# Mutating a minibinder against a bacterial DUF1993 protein

The starting design was a helical minibinder of 67 residues, modelled against a bacterial DUF1993 domain-containing protein.

Target sequence: MSLSMYDVSIPIFIRAFENLSSILKKAEAHAVANNLDLASLTEARLTDDMLPFTAQVQIATDSAKGCAARLAGIEVPSFPDTEKTFPELQARIEKTLDFLRSIDAAKVKDSEAREITLTFPSGKMDFTGQSFLLTFALPNFFFHITTAYALLRQKGVPIGKMDFLGGR

Starting binder: MDPEFERLLEKAKKADDKTRLARVSALFDYIMKNIPEELAKIALEELRKVDIKNYDLLRDGYKLHVN

Here is the predicted structure of the unmutated complex.
């Protein structure tokens, strides 16, 4: 049995977001149960020069969304960064899941050699579909969901590695 | 929002295709350096409405460097 480009992208993102959504539910429930200001979680930062919890979730959704669209050869949808609350972040995750689930798996399965270019003001980054997924998109995605997890754990939310890894 | 923000916003709105990235970038940089964080979210959304593609490009680059 061999893994396709689809098998190592979209299902991984979907599973990780289902786990993250469960983690957000625990974080919100923890804050309510302990009479915590919810903004103390959503605006939390690991350090002053890193972005807050809301941005970590937003970037994770953009990383998965952008990866899936580029591997499938379709336009990347744009989501504004307007979320302030746990319900708004959950809605963003659900909108991202809806998009990921809409992707035609056949368009992703043969994307290994697809030419992908990320353009920034500072220059370009050129990839194949395979190098994009493995060296940029997956590392970037897990950077941000791990940071989101760590922020909540640091703030006392009762979560652990099994919440991050998901159902066993 | 302050007068310099409004001036740069009008320049970005009026920019032709050849100058648009430069004008959008100048406003983005102004917001990040000069506008208090609590108001910057509002200012960035106004900029995004001017040019979604160039805004997303600048935002993604900023987010790579800040974290």
């Amino acid at each position: 049995m061999s893994l396709s480009m689809y098998d190592v992208s979209i299902p991984i993102f979907i599973r990780a977001f289902e786990n993250l959504s469960s983690i957000l539910k625990k974080a919100e429930a923890h804050a309510v149960a302990n009479n915590l200001d919810l903004a103390s979680l959503t605006e939390a930062r690991l350090t002053d020069d890193m972005l807050p919890f809301t941005a970590q979730v937003q970037i994770a959704t953009d990383s998965a969304k952008g990866c899936a669209a580029r591997l499938a050869g379709i336009e990347v949808p744009s989501f504004p960064d307007t979320e302030k609350t746990f319900p708004e972040l959950q809605a963003r995750i659900e909108k991202t899941l809806d998009f990921l689930r809409s992707i035609d798996a056949a368009k992703v399965k043969d994307s290994e050699a697809r030419e992908i270019t990320l353009t920034f003001p500072s220059g370009k980054m050129d990839f194949t579909g395979q190098s994009f997924l493995l060296t940029f998109a997956l590392p970037n995605f897990f950077f941000h969901i791990t940071t989101a997890y760590a922020l909540l754990r640091q703030k006392g939310v009762p979560i652990g590695k099994m919440d991050f890894l998901g159902g066993r | 929002m302050d007068p310099e923000f409004e001036r740069l916003l009008e320049k970005a709105k009026k920019a032709d295709d050849k100058t648009r990235l430069a004008r959008v970038s100048a406003l983005f940089d102004y917001i990040m350096k000069n506008i208090p964080e609590e108001l910057a979210k509002i200012a960035l959304e106004e900029l995004r409405k001017v040019d979604i593609k160039n805004y997303d490009l600048l935002r993604d680059g900023y987010k790579l460097h800040v974290n």

The binder sat mainly on its fourth helix and the tail that followed. Its L57 lay against target residues T119, F120 and P121, and L64 met target F136. Binder R59 and K63 faced an acidic patch formed by target D62 and D81, while V66 and N67 in the tail rested on target L51. From helix 3, E37 paired with target R45, and R48 reached the target loop at S78 and P80.

All structures and outcomes here were computed, with each mutation's effect inferred from a predicted interface rather than measured. Each round mutated the best binder so far, called the reference, and was judged against it.

## 1. V66→P

V66, in the binder's tail, rested against target L51. With proline there, predicted affinity fell sharply. The variant could not be placed reliably on the target. Proline restricts the backbone and may have kept the tail from settling around L51.

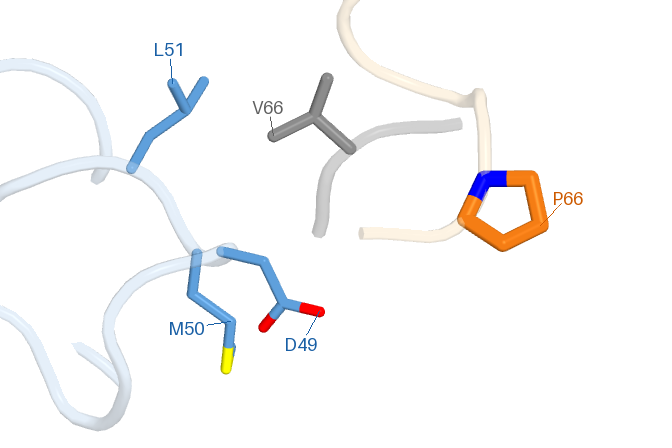
V66→P overlaid on the earlier pose, with the old side chain in gray, the new one in orange and target D49, M50 and L51 in blue. Only one of the repeated predictions is pictured each time, with dashes for its possible hydrogen bonds; the description keeps to bonds found in a majority of the models.

## 2. D56→E and L57→E

On helix 4, D56 hydrogen-bonded to target S78, and L57 covered target T119, F120 and P121. The double mutant was a poorer predicted binder, and its position was uncertain. Putting a charge against a largely nonpolar surface was a plausible cause, although the two mutations were not separated.

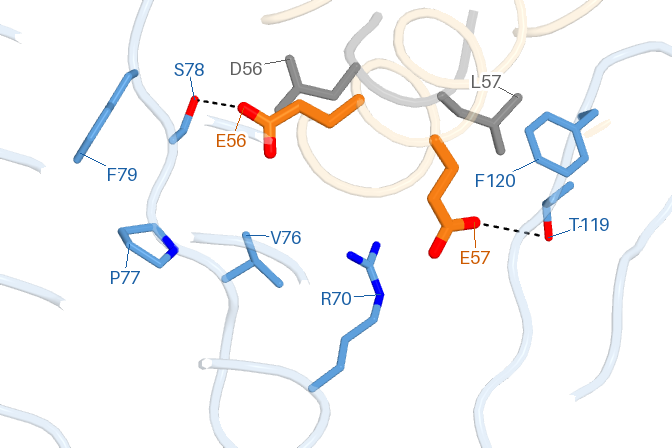
D56→E and L57→E beside target residues including S78, F79, T119 and F120.

## 3. R59→D

R59, on helix 4, formed salt bridges with target D62 and D81 and a hydrogen bond to the F79 backbone, close to the target's positive R92. Predicted affinity was lower with aspartate, and no dependable pose emerged. The shorter, negative side chain probably turned attraction to the acidic patch into repulsion.

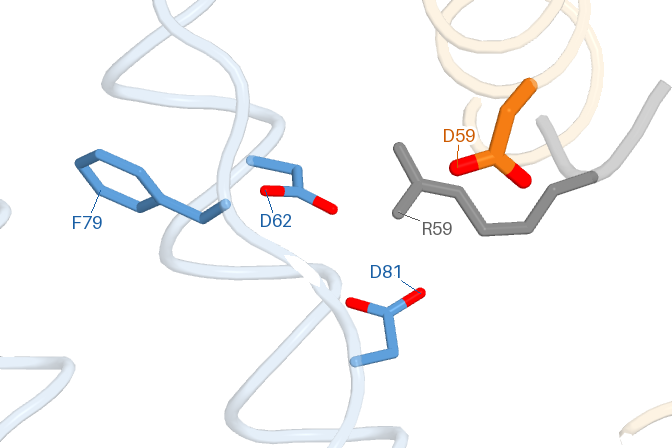
R59→D with target D62, F79 and D81.

## 4. L64→P

L64, near the end of helix 4, leaned on target F136. The proline variant was a far poorer predicted binder, with no trustworthy placement. Proline lacks the backbone amide hydrogen that helices rely on, so it likely distorted this turn as well as removing the leucine contact.

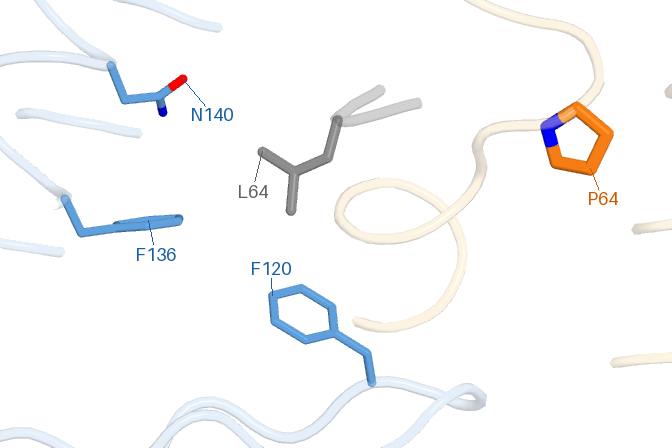
L64→P overlaid on the earlier pose, near target F120, F136 and N140.

## 5. E45→D and L58→M

E45 on helix 3 only grazed target P80, while L58 on helix 4 lay against target P121. Predicted affinity was essentially unchanged, and the starting design remained the reference. D45 made no consistent contact and M58 still met P121, suggesting that these conservative swaps disturbed little.

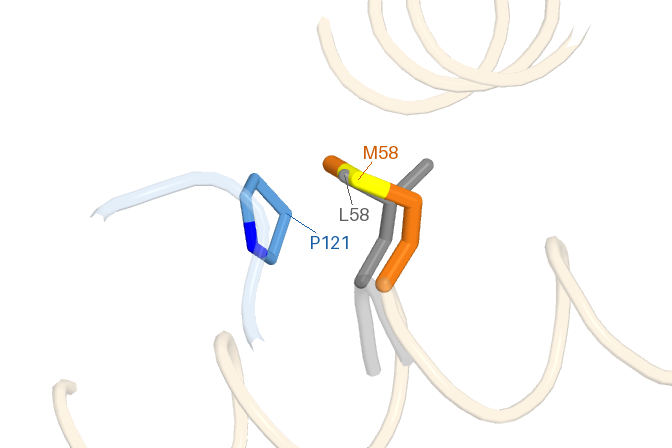
L58→M next to target P121.

## 6. K63→R

K63, on helix 4, lay across target L51 and I59 and formed a salt bridge with D81. Predicted affinity rose sharply, and this variant became the reference.

R63 left L51 but kept I59 and paired with both D62 and D81, despite approaching target R92. Elsewhere, binder D60 settled against target F120 and away from D62, and binder R59 lost its backbone hydrogen bond. Binder E38 paired with target K84 while nearing the like-charged E43. Arginine's broad head may have improved how the helix sat, so the extra salt bridge was not necessarily the cause.

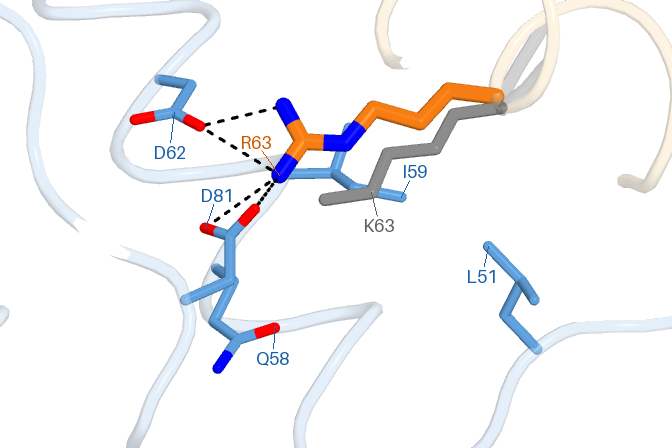
K63→R among target L51, Q58, I59, D62 and D81.

## 7. R48→M

From helix 3, R48 touched target P80 and hydrogen-bonded to both the side chain and backbone of S78. Predicted affinity was much lower with methionine. M48 retained the P80 contact, but the hydrogen bonds disappeared, as did the pairing of binder E38 with target K84. This edge of the interface seemed to prefer a long polar side chain.

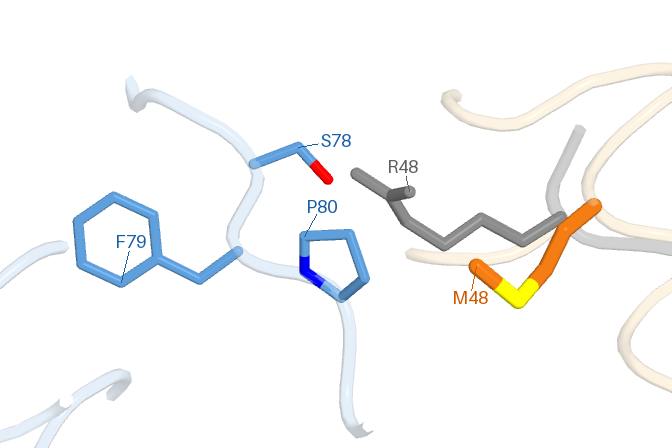
R48→M beside target S78, F79 and P80.

## 8. D56→E and L64→F

In the reference, D56 hydrogen-bonded to target S78, and L64 contacted target F120 and F136. Predicted affinity fell steeply.

E56 still bonded to S78, but F64 kept only F136 and the binder shifted. Binder D29 and L58 gained contacts along target T119 to P121, while E38 lost its salt bridge and R48 its backbone hydrogen bond. The ring may have been too bulky for leucine's space, though it was not tested alone.

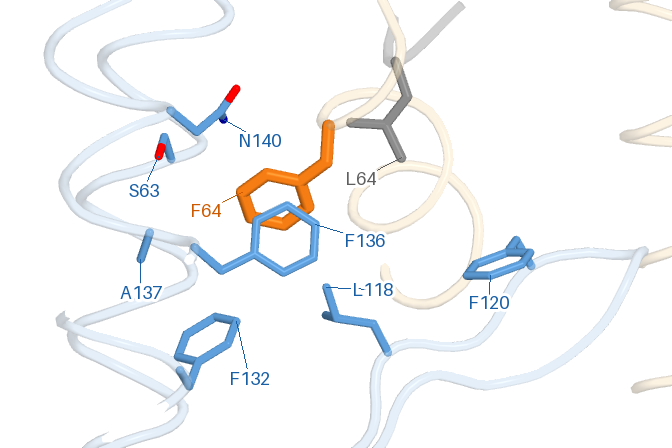
L64→F with target residues including L118, F120, F132 and F136.

## 9. R48→M and D56→E

Both original residues hydrogen-bonded to target S78, and R48 also lay on P80. Together, the mutations gave a poorer predicted binder. E56 held its bond, whereas M48 merely brushed P80 and binder E38 parted from target K84. The drop was milder than with R48→M alone, hinting that E56 compensated somewhat, but the contacts did not show how.

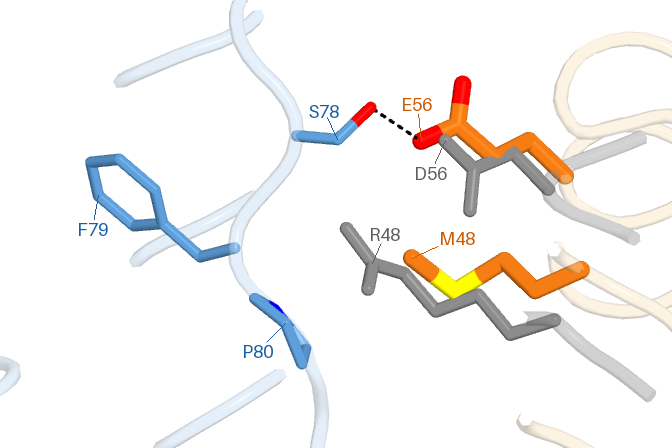
R48→M and D56→E around target S78, F79 and P80.

## 10. I52→E and L64→F

I52, early in helix 4, scarcely reached target S78, while L64 sat against F120 and F136. Predicted affinity was far lower for this pair.

E52 found no lasting partner. F64 left F120 and touched target L118, F132, F136 and N140 as the binder moved, bringing its S25 and F28 onto target P121. Both F64 variants had now shifted and fared badly, which cast suspicion on the ring without isolating it. New contacts did not guarantee a better fit.

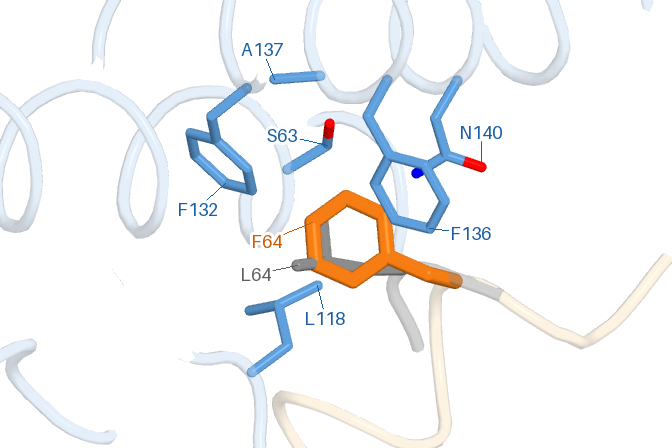
L64→F with the old binder overlaid on the new pose, near target L118, F132, F136 and N140.

## 11. L57→E and R63→Y

L57 covered target T119 to P121, and R63 touched target I59 while bridging D62 and D81. Predicted affinity fell. E57 only skimmed its former partners. Y63 lay on L51 and I59 and hydrogen-bonded to D81, without salt bridges. Lost nonpolar packing at position 57 would fit round 2 as well, but either mutation could have contributed.

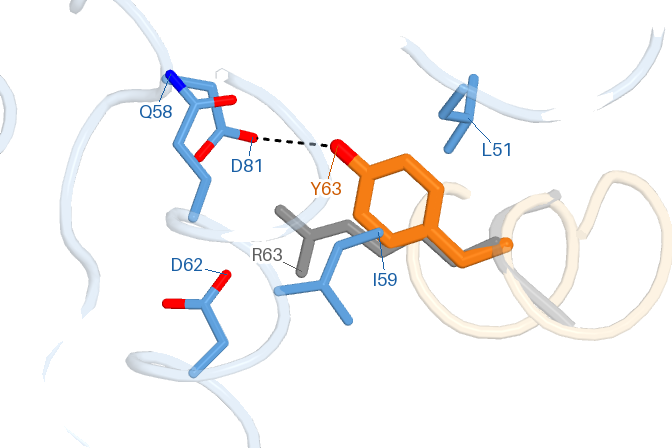
R63→Y among target L51, I59, D62 and D81.

## 12. E37→Q and V66→W

E37 on helix 3 formed a salt bridge with target R45, and V66 in the tail met target L51. The result was a much poorer predicted binder that could not be positioned with confidence. Glutamine lacks the charge for that bridge, and tryptophan may have crowded the tail. Their separate effects remained unknown.

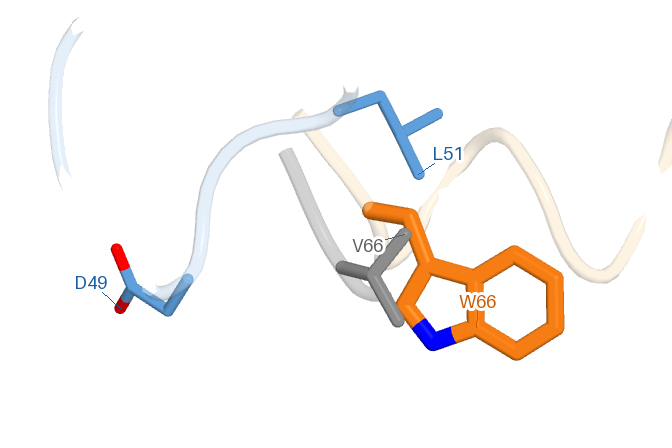
V66→W near target D49 and L51.

## 13. D56→E and R63→E

D56 bonded to target S78, while R63 lay on target I59 and paired with D62 and D81. Predicted affinity stayed about level, so the reference was kept.

E56 preserved the hydrogen bond, and E63 retained I59 but lost both salt bridges. Binder K41 gained hydrogen bonds to target T54 and the E83 backbone, along with contact with K84, which may have offset the loss. Positive charge at position 63 was apparently dispensable in this combination, so charge alone was an unlikely explanation for round 6.

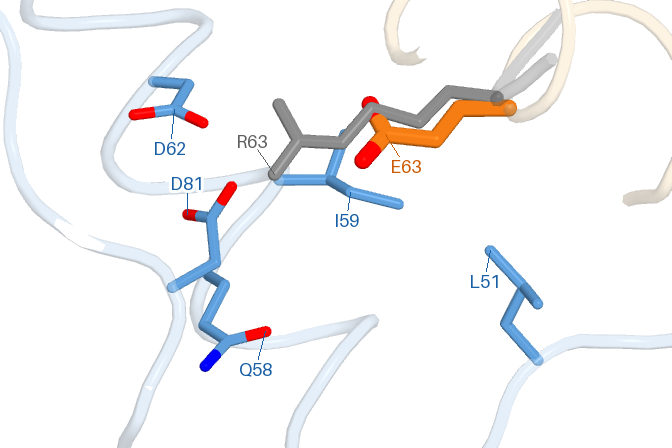
R63→E among target L51, I59, D62 and D81.

## 14. I35→G and D56→E

I35, in the loop before helix 3, had no persistent target contact, and D56 bonded to target S78. Predicted affinity rose, and both mutations joined R63 in the new reference.

G35 also lacked a steady partner, and E56 kept the S78 bond. On helix 2, binder S25 and F28 came against target P121, with S25 hydrogen-bonding to its backbone. Meanwhile, binder E38 lost its salt bridge and R48 its bond to the S78 backbone. A more flexible loop may have let helix 2 settle closer, but neither mutation was tested alone.

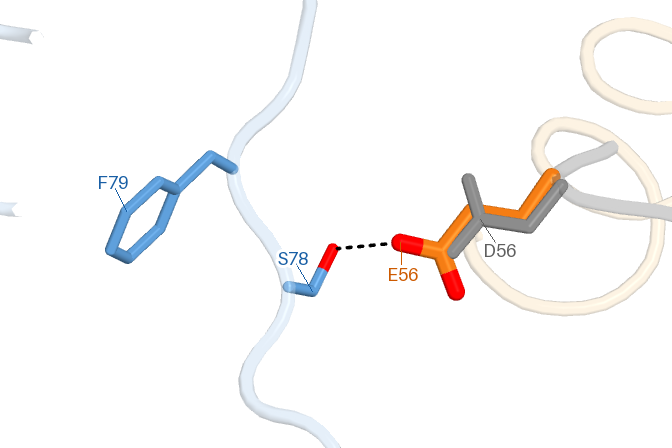
D56→E beside target S78 and F79.

## 15. V24→L and S25→G

On helix 2, V24 lightly brushed target P121, while S25 pressed against it and bonded to its backbone. Predicted affinity held roughly steady, and neither mutation was kept. L24 and G25 made only glancing contact with P121, and binder R48 came off target P80. The serine's hydrogen bond therefore seemed nonessential.

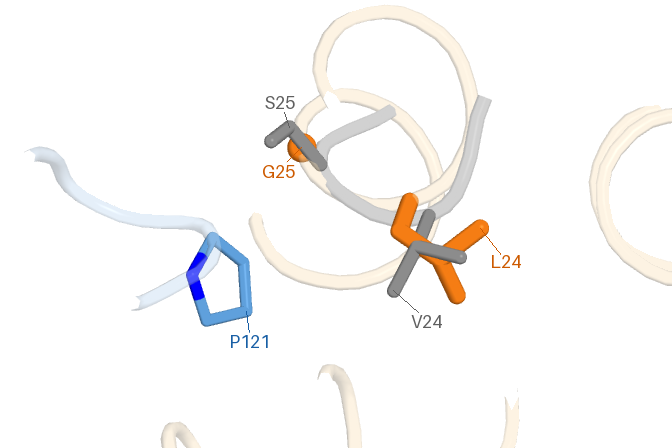
V24→L and S25→G next to target P121.

## 16. D60→I

D60, in the middle of helix 4, rested on target F120. Predicted affinity was lower with isoleucine. I60 still touched F120, but binder Y55 lost its contact with target P80 and its hydrogen bond to the D81 backbone. Although a nonpolar residue might seem suited to phenylalanine, its branched shape may have nudged the helix out of place.

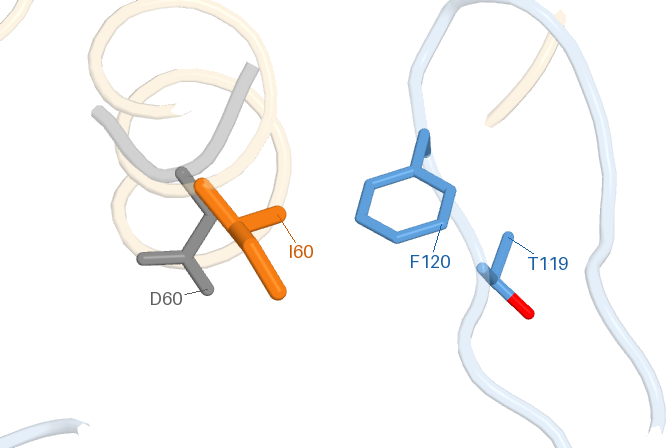
D60→I with target T119 and F120.

## The best design and what the target favored

The best design came from round 14 and carried I35→G, D56→E and K63→R. It was a far better predicted binder than the start, with a confidently modelled interface.

Final binder: MDPEFERLLEKAKKADDKTRLARVSALFDYIMKNGPEELAKIALEELRKVDIKNYELLRDGYRLHVN

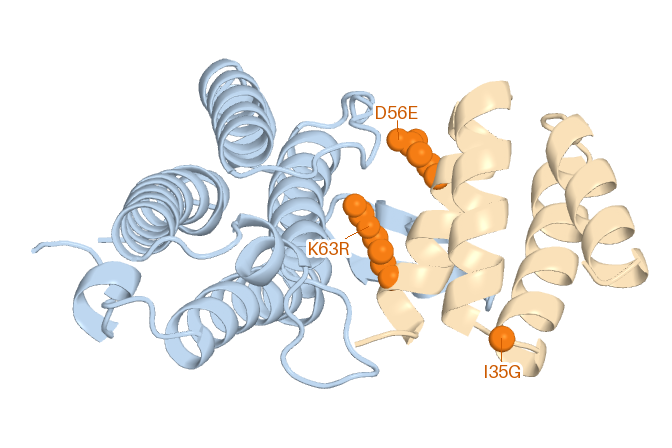
The final complex, with the target in pale blue, the binder in pale orange and side chains that differ from the start as orange spheres.

The predictions favored an interface carried by binder helix 4 and its tail. Leucine at 57 and 64 suited the target's nonpolar surface around F120, P121 and F136. Arginine at 59 suited the acidic D62 and D81. At 63, arginine clearly outdid lysine, although glutamate was tolerated alongside E56. Position 60 preferred aspartate to isoleucine, and either acidic residue at 56 could bond to target S78.

Around this core, the predictions favored arginine over methionine at binder position 48, and glycine at 35 when paired with E56. The best design also kept E37 opposite target R45, a compact V66 on target L51, and the untested N67 against target L51, Q56, F143 and H144.

The predictions argued against proline at 64 or 66 and aspartate at 59. With less certainty, because they came only in pairs, they also disfavored glutamate at 57 and large aromatic side chains at 64 or 66.